# Changing a minibinder against a Derxia DUF6156 protein

The target is a DUF6156 family protein from Derxia: MTVTTDTPVLRHFVTYTGVKLPLKLLDEVPESGLSNRNTFFRGWFDAEERVVKIEKSVYGEVELRHSYDYHPNGRVAKAVIELADEQTTVMTFDEDGGLLSSETSETDED

The starting binder is: SIKKYFKKIVKVLLKNGVSLEELAEIAEEAEEKYKDYESYVDLFEKLYQIIKKKGDEDGQDVIFKVYIKSGNYEKFAKDFIKYLKELIKKLQ

Structure prediction before any mutation:
């Protein structure tokens, strides 16, 4: 019996490219390679190596957070995008990548 | 405000050598072509590629942040296109 774990694997990256979802992370580094970096990305990957959570760290603070759920065909079904202290956007997609809904809630000024 | 994001996008594009004529072409093409989510993603991917070609990492981040903040892509893209048209008209 093969036991498959669903615990996401944390990986670290220097940067990203493009504007499509899910965000594509680039230049993977070991955690030891972060000691002198003010800006870097954390990515959590499921057993199928799809990214399920992303954090952008800037000077020790999380500036941006993404969360992703996927359709069985591997395409994004839901994206939650959080800009720290600004807004959260929740998007849902059909199996062909078509946008079904997008709702943005803005952070109050307090 | 949303206009400060529009100003940031334009500032980045101008910094990277995009002319007023090219901005007008982008606005005209966008008004004709971009009608749904996938086409609005193509607009911002195009803007991102312009900045990437020039190697401006800060500009890439600006485009990404503005794109992600756009949550309601249809409204944001329409407002941005309108802003570009008004800006070009004012500068001519």
């Amino acid at each position: 019996m093969t036991v498959t774990t669903d615990t996401p694997v944390l990986r670290h990256f220097v940067t990203y490219t493009g504007v499509k979802l899910p965000l594509k992370l680039l230049d993977e580094v070991p955690e030891s390679g972060l000691s002198n970096r003010n800006t870097f990305f954390r990515g959590w990957f499921d057993a199928e190596e799809r990214v399920v959570k992303i954090e952008k760290s800037v000077y020790g603070e999380v500036e941006l957070r993404h969360s992703y759920d996927y359709h069985p065909n591997g395409r994004v079904a839901k994206a939650v995008i959080e800009l720290a202290d600004e807004q959260t956007t929740v998007m849902t997609f059909d199996e062909d990548g078509g946008l079904l809904s997008s709702e943005t809630s803005e952070t109050d000024e307090d | 405000s949303i206009k400060k994001y529009f100003k940031k996008i334009v500032k980045v594009l101008l910094k990277n050598g995009v002319s007023l004529e090219e901005l007008a072409e982008i606005a005209e093409e966008a008004e004709e072509k971009y009608k749904d989510y996938e086409s609005y993603v193509d607009l911002f991917e195009k803007l991102y590629q312009i900045i990437k070609k020039k190697g401006d990492e800060d500009g890439q981040d600006v485009i990404f942040k503005v794109y992600i903040k756009s949550g309601n892509y249809e409204k944001f893209a329409k407002d941005f296109i309108k802003y570009l048209k008004e800006l070009i008209k004012k500068l001519q």

None of these binders has been made or tested; all structures and outcomes are computed predictions.

## Histidine in place of Phe44, aspartate of Glu45, glutamine of Ile68, threonine of Lys69

Is this mutant likely to gain or lose affinity? A large loss is predicted, with no reliable pose. Ile68 originally rests against target Ile81, and Lys69 pairs with target Glu86. Removing both hydrophobic and charged partners may hurt, though no change is isolated.

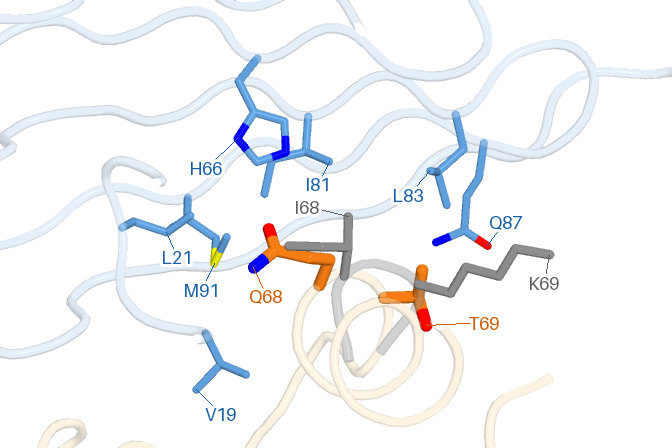
Gln68 and Thr69 (orange) replace the old side chains (gray) near target Ile81 and Gln87 (blue). Only one of the repeated predictions is pictured each time, with dashes for its possible hydrogen bonds; some don't hold up in repeat predictions, and the text doesn't count them.

## Threonine in place of Tyr48

Better binder, worse, or equivalent? Better, by prediction, and this becomes the working design. Tyrosine lies along the target's loop from Tyr16 to Val19, while threonine touches only its Gly18. However, binder Phe44 now meets target Val19, and Glu45 hydrogen-bonds to target Lys20's backbone. A smaller residue may let its neighbors approach.

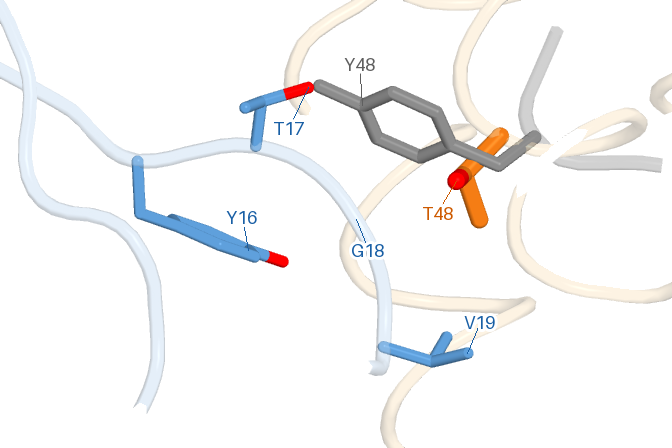
Threonine replaces Tyr48 beside target Tyr16 through Val19.

## Phenylalanine in place of Tyr67

What is the net effect on binding? A predicted gain, and the change stays. Either ring contacts target Val19, so shedding the hydroxyl probably suits this nonpolar neighbor.

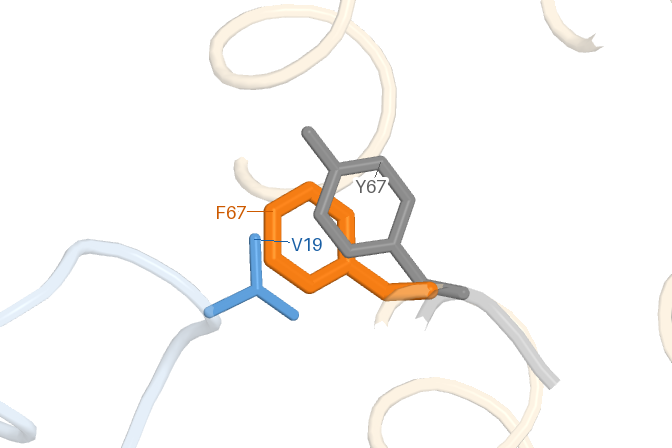
Phenylalanine replaces Tyr67 beside target Val19.

## Aspartate in place of Glu45

Does this weaken the binder? Yes, it is predicted to be weaker, so Glu45 remains. Aspartate preserves hydrogen bonds to the target's backbone at Val19 and Lys20 but loses packing against its Gly18 and Val19, plausibly through shorter reach.

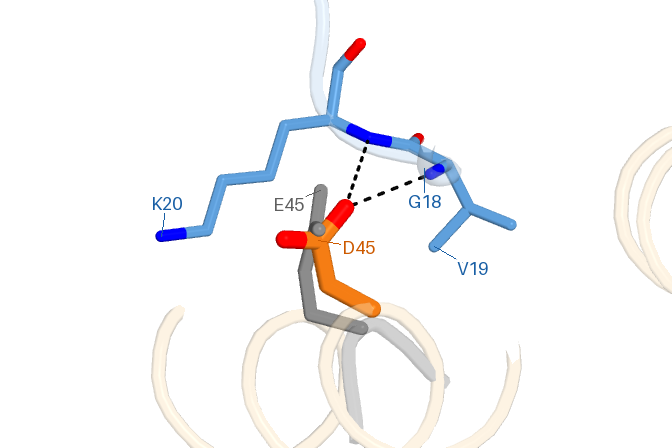
Aspartate replaces Glu45 near target Gly18, Val19 and Lys20.

## Phenylalanine in place of Glu45

Which way does binding move? Sharply downward in the prediction, leaving no dependable pose. Phenylalanine's ring cannot reproduce glutamate's hydrogen bonds to the target backbone and may crowd the loop.

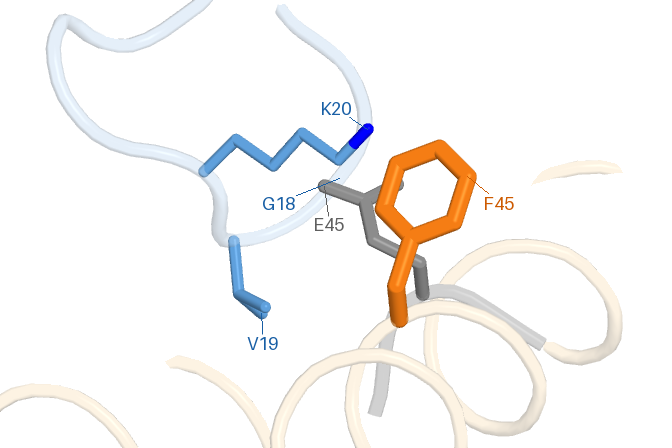
Phe45, overlaid on the earlier pose, appears with target Gly18 through Lys20.

## Serine in place of Glu57, alanine of Gln60

Should affinity rise or fall? It is expected to fall. Position 57 loses its hydrogen bond to target Thr15, and Ala60 only grazes target Tyr16, which glutamine both bonds to and leans against. Either shortening could be responsible.

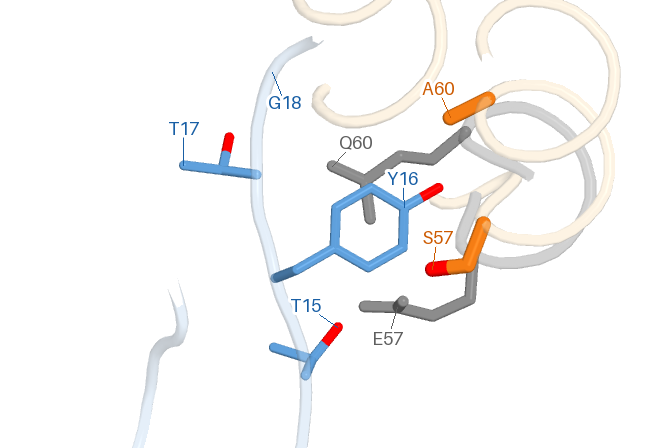
Ser57 and Ala60 appear with target Thr15 and Tyr16.

## Leucine in place of Thr48

Is this binder better, worse, or equivalent? Far worse, as modelled. Leucine keeps contact with target Gly18 and adds Val19, while binder Glu57 loses target Thr15. Its bulk may shift the loop, but the contacts hardly explain so large a loss.

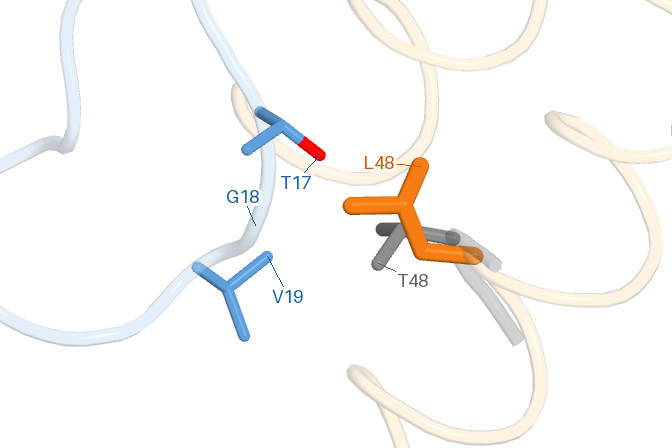
Leucine replaces Thr48 near target Gly18 and Val19.

## Phenylalanine in place of Val41, threonine of Glu45, proline of Lys52, valine of Phe67

What is the combined effect? A large predicted loss in binding, without a trustworthy pose. The original residues all face the target's Thr17 to Lys20 stretch. Proline may distort the binder's third helix, but the blame cannot be apportioned.

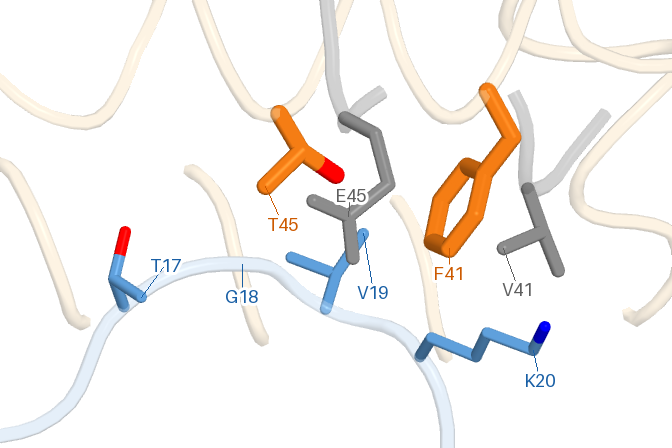
Phe41 and Thr45 appear with target Thr17 through Lys20.

## Phenylalanine in place of Tyr37, leucine of Glu57 and Ile68, tyrosine of Phe67

Is this a weaker binder? Yes, by prediction. Positions 37, 67 and 68 keep their partners, while position 57 trades its hydrogen bond for packing against target Tyr16 and Phe41. Restoring the less favored Tyr67 may contribute.

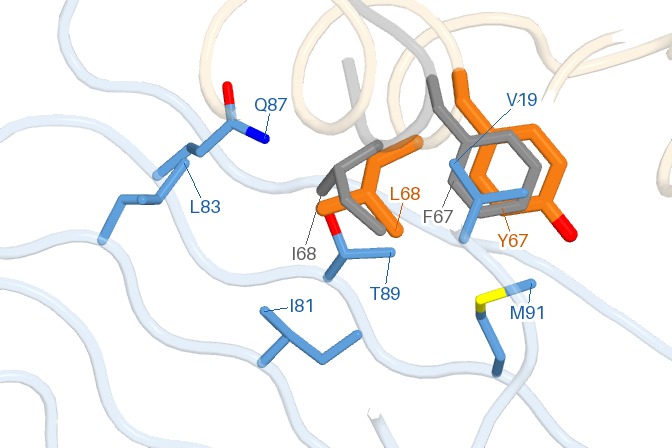
Tyr67 and Leu68 appear with target Val19, Ile81 and Thr89.

## Histidine in place of Glu45, serine of Thr48

Does binding move up or down? Neither, by prediction, so the working design stands. Histidine retains a hydrogen bond to target Val19's backbone, and serine still touches target Gly18. Apparently position 45 can accommodate a ring that hydrogen-bonds, at least alongside serine.

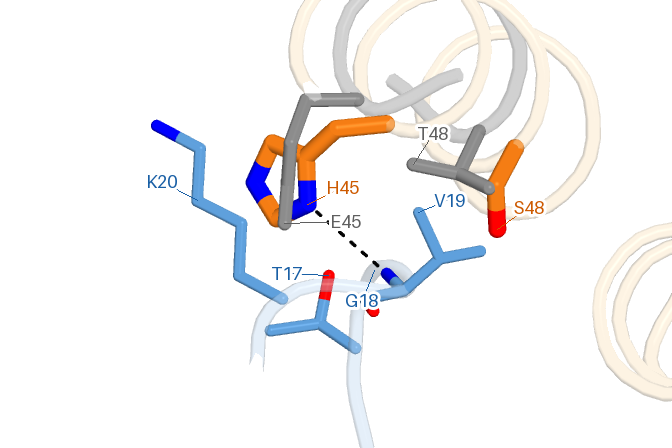
His45 and Ser48 appear with target Thr17 through Lys20.

## Valine in place of Tyr34, leucine of Lys69

Is affinity likely gained or lost? Gained, the prediction says, and both changes carry forward. Position 34 has no stable target contact either way. Leu69 stays against target Gln87 but gives up lysine's salt bridge to target Glu86. Elsewhere, binder Phe64 reaches target Leu21. These mixed shifts leave the gain unexplained.

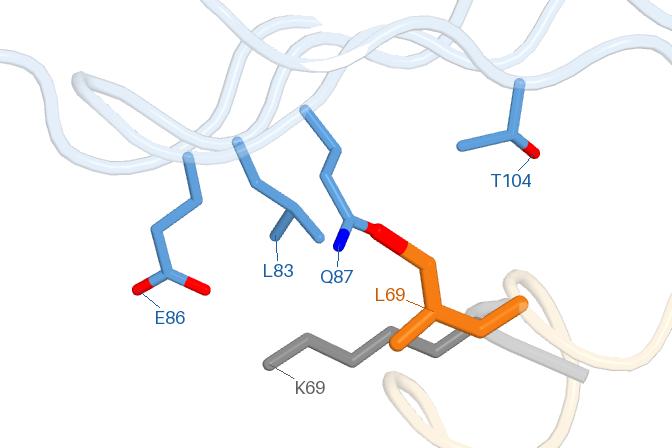
Leucine replaces Lys69 near target Leu83, Glu86 and Gln87.

## Lysine in place of Glu28, aspartate of Glu45, phenylalanine of Lys52, isoleucine of Ala77

Better, worse, or equivalent? A better binder is predicted, and all are kept. Lys52 only brushes target Thr17, whereas phenylalanine settles against it and target Leu26. Binder Gln49 and Gln60 also gain hydrogen bonds to that threonine. Positions 28 and 77 remain outside the interface. Asp45, unfavorable alone earlier, still bonds to target Val19's backbone; the new packing may offset its cost.

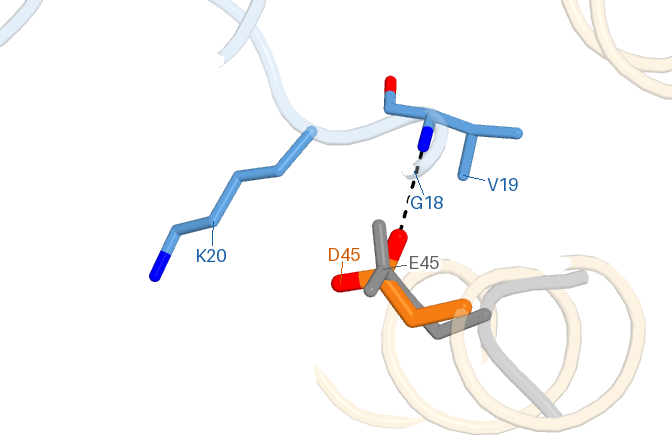
Aspartate replaces Glu45 beside target Gly18 through Lys20.

## Arginine in place of Phe64, tyrosine of Phe67

What happens to binding overall? A net loss is predicted. Phe64 nestles among target Val19, Leu21, Leu23, His66 and Ile81, while arginine instead meets target Tyr16 and Leu64. Charge probably suits that largely nonpolar patch poorly, although Tyr67 may share the blame.

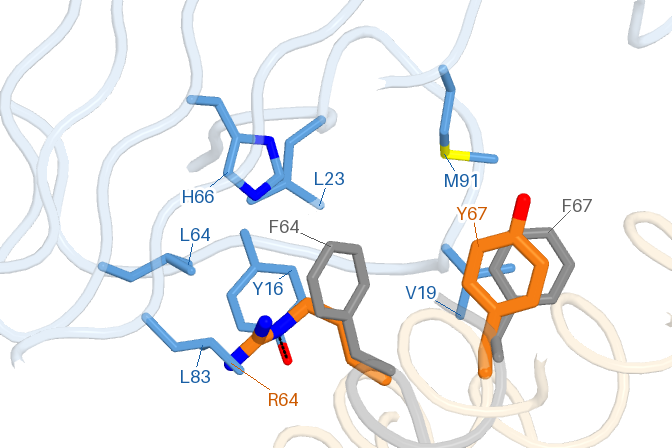
Arg64 and Tyr67 appear with target Tyr16, Val19 and Leu23.

## Alanine in place of Ser39 and Ile51

Does this mutant bind more weakly? More strongly, in fact, by prediction, and it becomes the working design. Neither position steadily touches the target before or after, but binder Gln60 gains contacts with target Thr17 and Gly18. Alanine favors helices, so the benefit may be indirect.

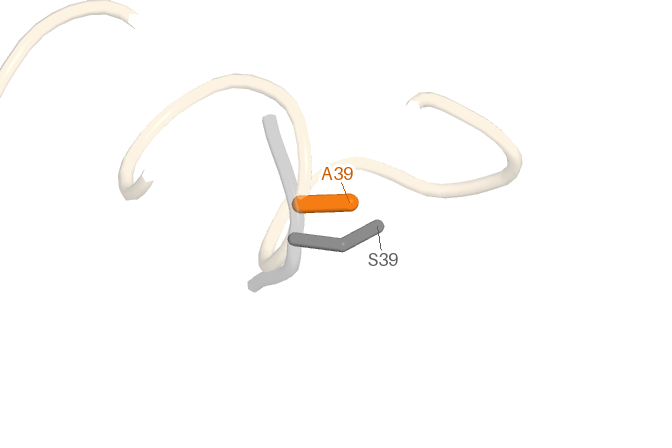
Alanine replaces Ser39, with no target residue close enough to draw.

## Arginine in place of Tyr37 and Gln60, isoleucine of Asp45, leucine of Phe67

In which direction does binding go? Steeply downward, as computed, with no convincing pose. Tyr37 ordinarily lies against target Phe93 and Leu99, while Asp45 and Gln60 hydrogen-bond to the target loop. Disturbing these anchors together may be too much.

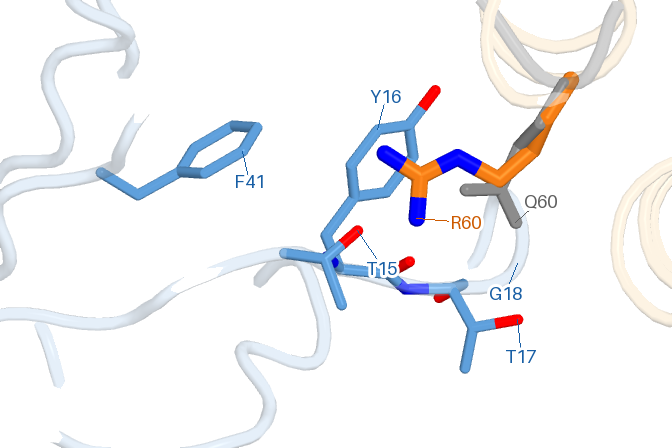
Arg60, overlaid on the earlier pose, appears with target Thr15 through Gly18.

## Isoleucine in place of Phe67, glutamine of Ile68

Will affinity likely grow or shrink? It is predicted to shrink greatly. Position 67 and binder Phe44 both lose target Val19. Gln68 still meets target Ile81, but brings a polar amide to a greasy surface. Either change could matter.

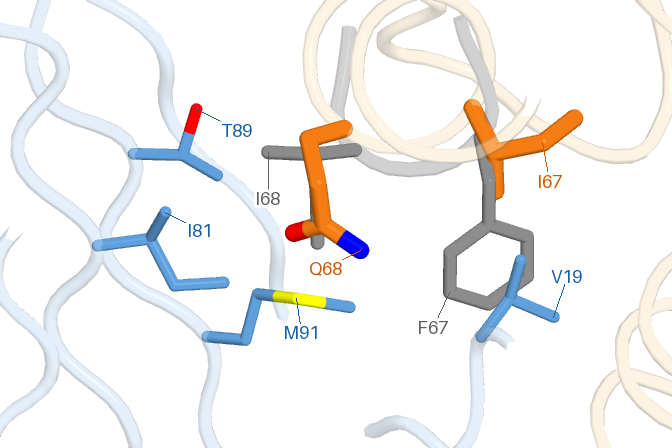
Ile67 and Gln68 appear with target Val19, Ile81 and Thr89.

## Leucine in place of Asp61

Is binding weakened? Yes, in the prediction. Aspartate forms a salt bridge with target Lys56 and hydrogen-bonds to target Tyr16. Leucine's side chain can do neither and merely skims them, which likely explains the loss.

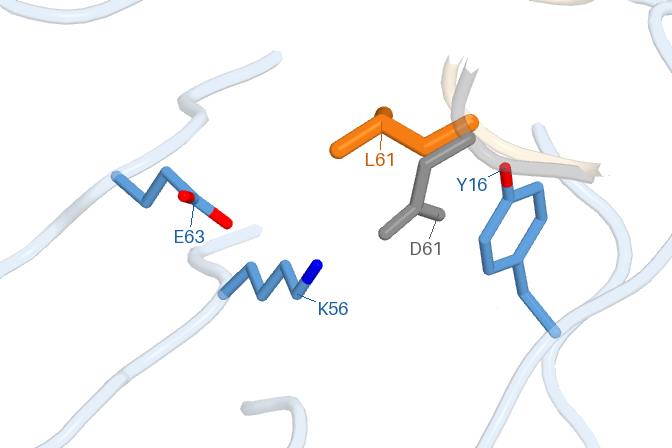
Leucine replaces Asp61 near target Tyr16, Lys56 and Glu63.

## Alanine in place of Phe64, isoleucine of Lys65

Better, worse, or the same? A worse binder is expected. Ala64 touches target Tyr16 but abandons the ring's contacts with target Val19, Leu23 and His66. Position 65 also loses target Leu83, so reduced packing at either site could be responsible.

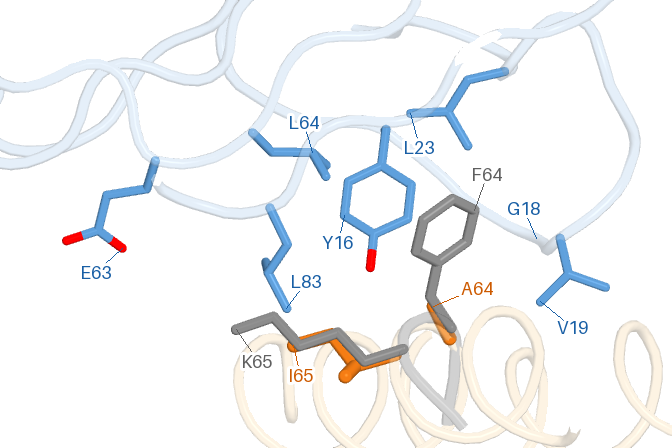
Ala64 and Ile65 appear with target Val19, Leu23 and Leu83.

## Histidine in place of Phe52

What is the net result? A predicted loss in binding, so Phe52 stays. Histidine loses target Leu26 and scarcely reaches target Thr17, while binder Gln60 loses contacts along the loop. The larger, less polar ring probably supports both its own packing and its neighbor's bonds.

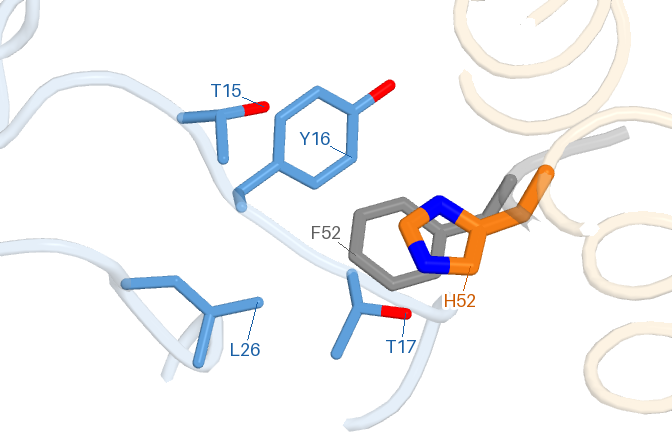
Histidine replaces Phe52 near target Thr17 and Leu26.

## What this target wants

The best design, predicted to bind far better than the start, is the mutant that adds Ala39 and Ala51: SIKKYFKKIVKVLLKNGVSLEELAEIAKEAEEKVKDYEAYVDLFDKLTQIAFKKGDEDGQDVIFKVFILSGNYEKFIKDFIKYLKELIKKLQ

It also carries Lys28, Val34, Asp45, Thr48, Phe52, Phe67, Leu69 and Ile77.

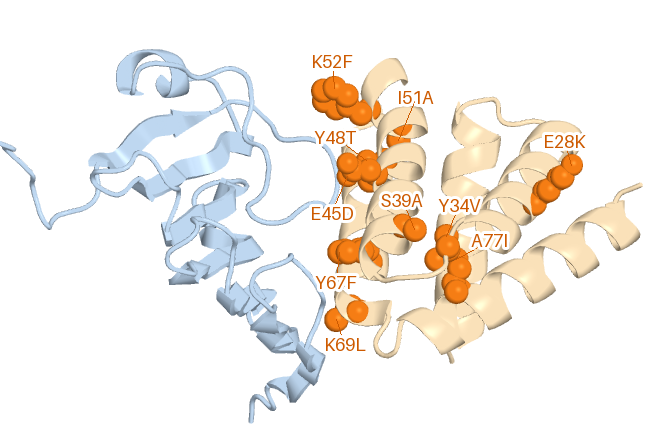
The final complex shows the target in pale blue, the binder in pale orange and changed side chains as orange spheres.

Along the target's Tyr16 to Lys20 loop, the predictions favor a hydrogen-bonding side chain at binder position 45, a small polar one at 48 and phenylalanine at 52. Glutamate beats aspartate at 45 when compared directly. Gln60 supplies further hydrogen bonds, and Asp61 pairs with target Lys56.

The favored designs also cover the target's nonpolar surfaces: binder Phe44, Phe64 and Phe67 gather around target Val19, Ile68 and Leu69 meet target Ile81 and Leu83, and Tyr37 rests on target Phe93 and Leu99.

The predictions argue against phenylalanine at 45, leucine or tyrosine at 48, histidine at 52, leucine at 61 and tyrosine at 67. Less directly, combined changes caution against shortening Gln60, replacing Phe64 with something charged or tiny, losing the ring at 67, or making position 68 polar.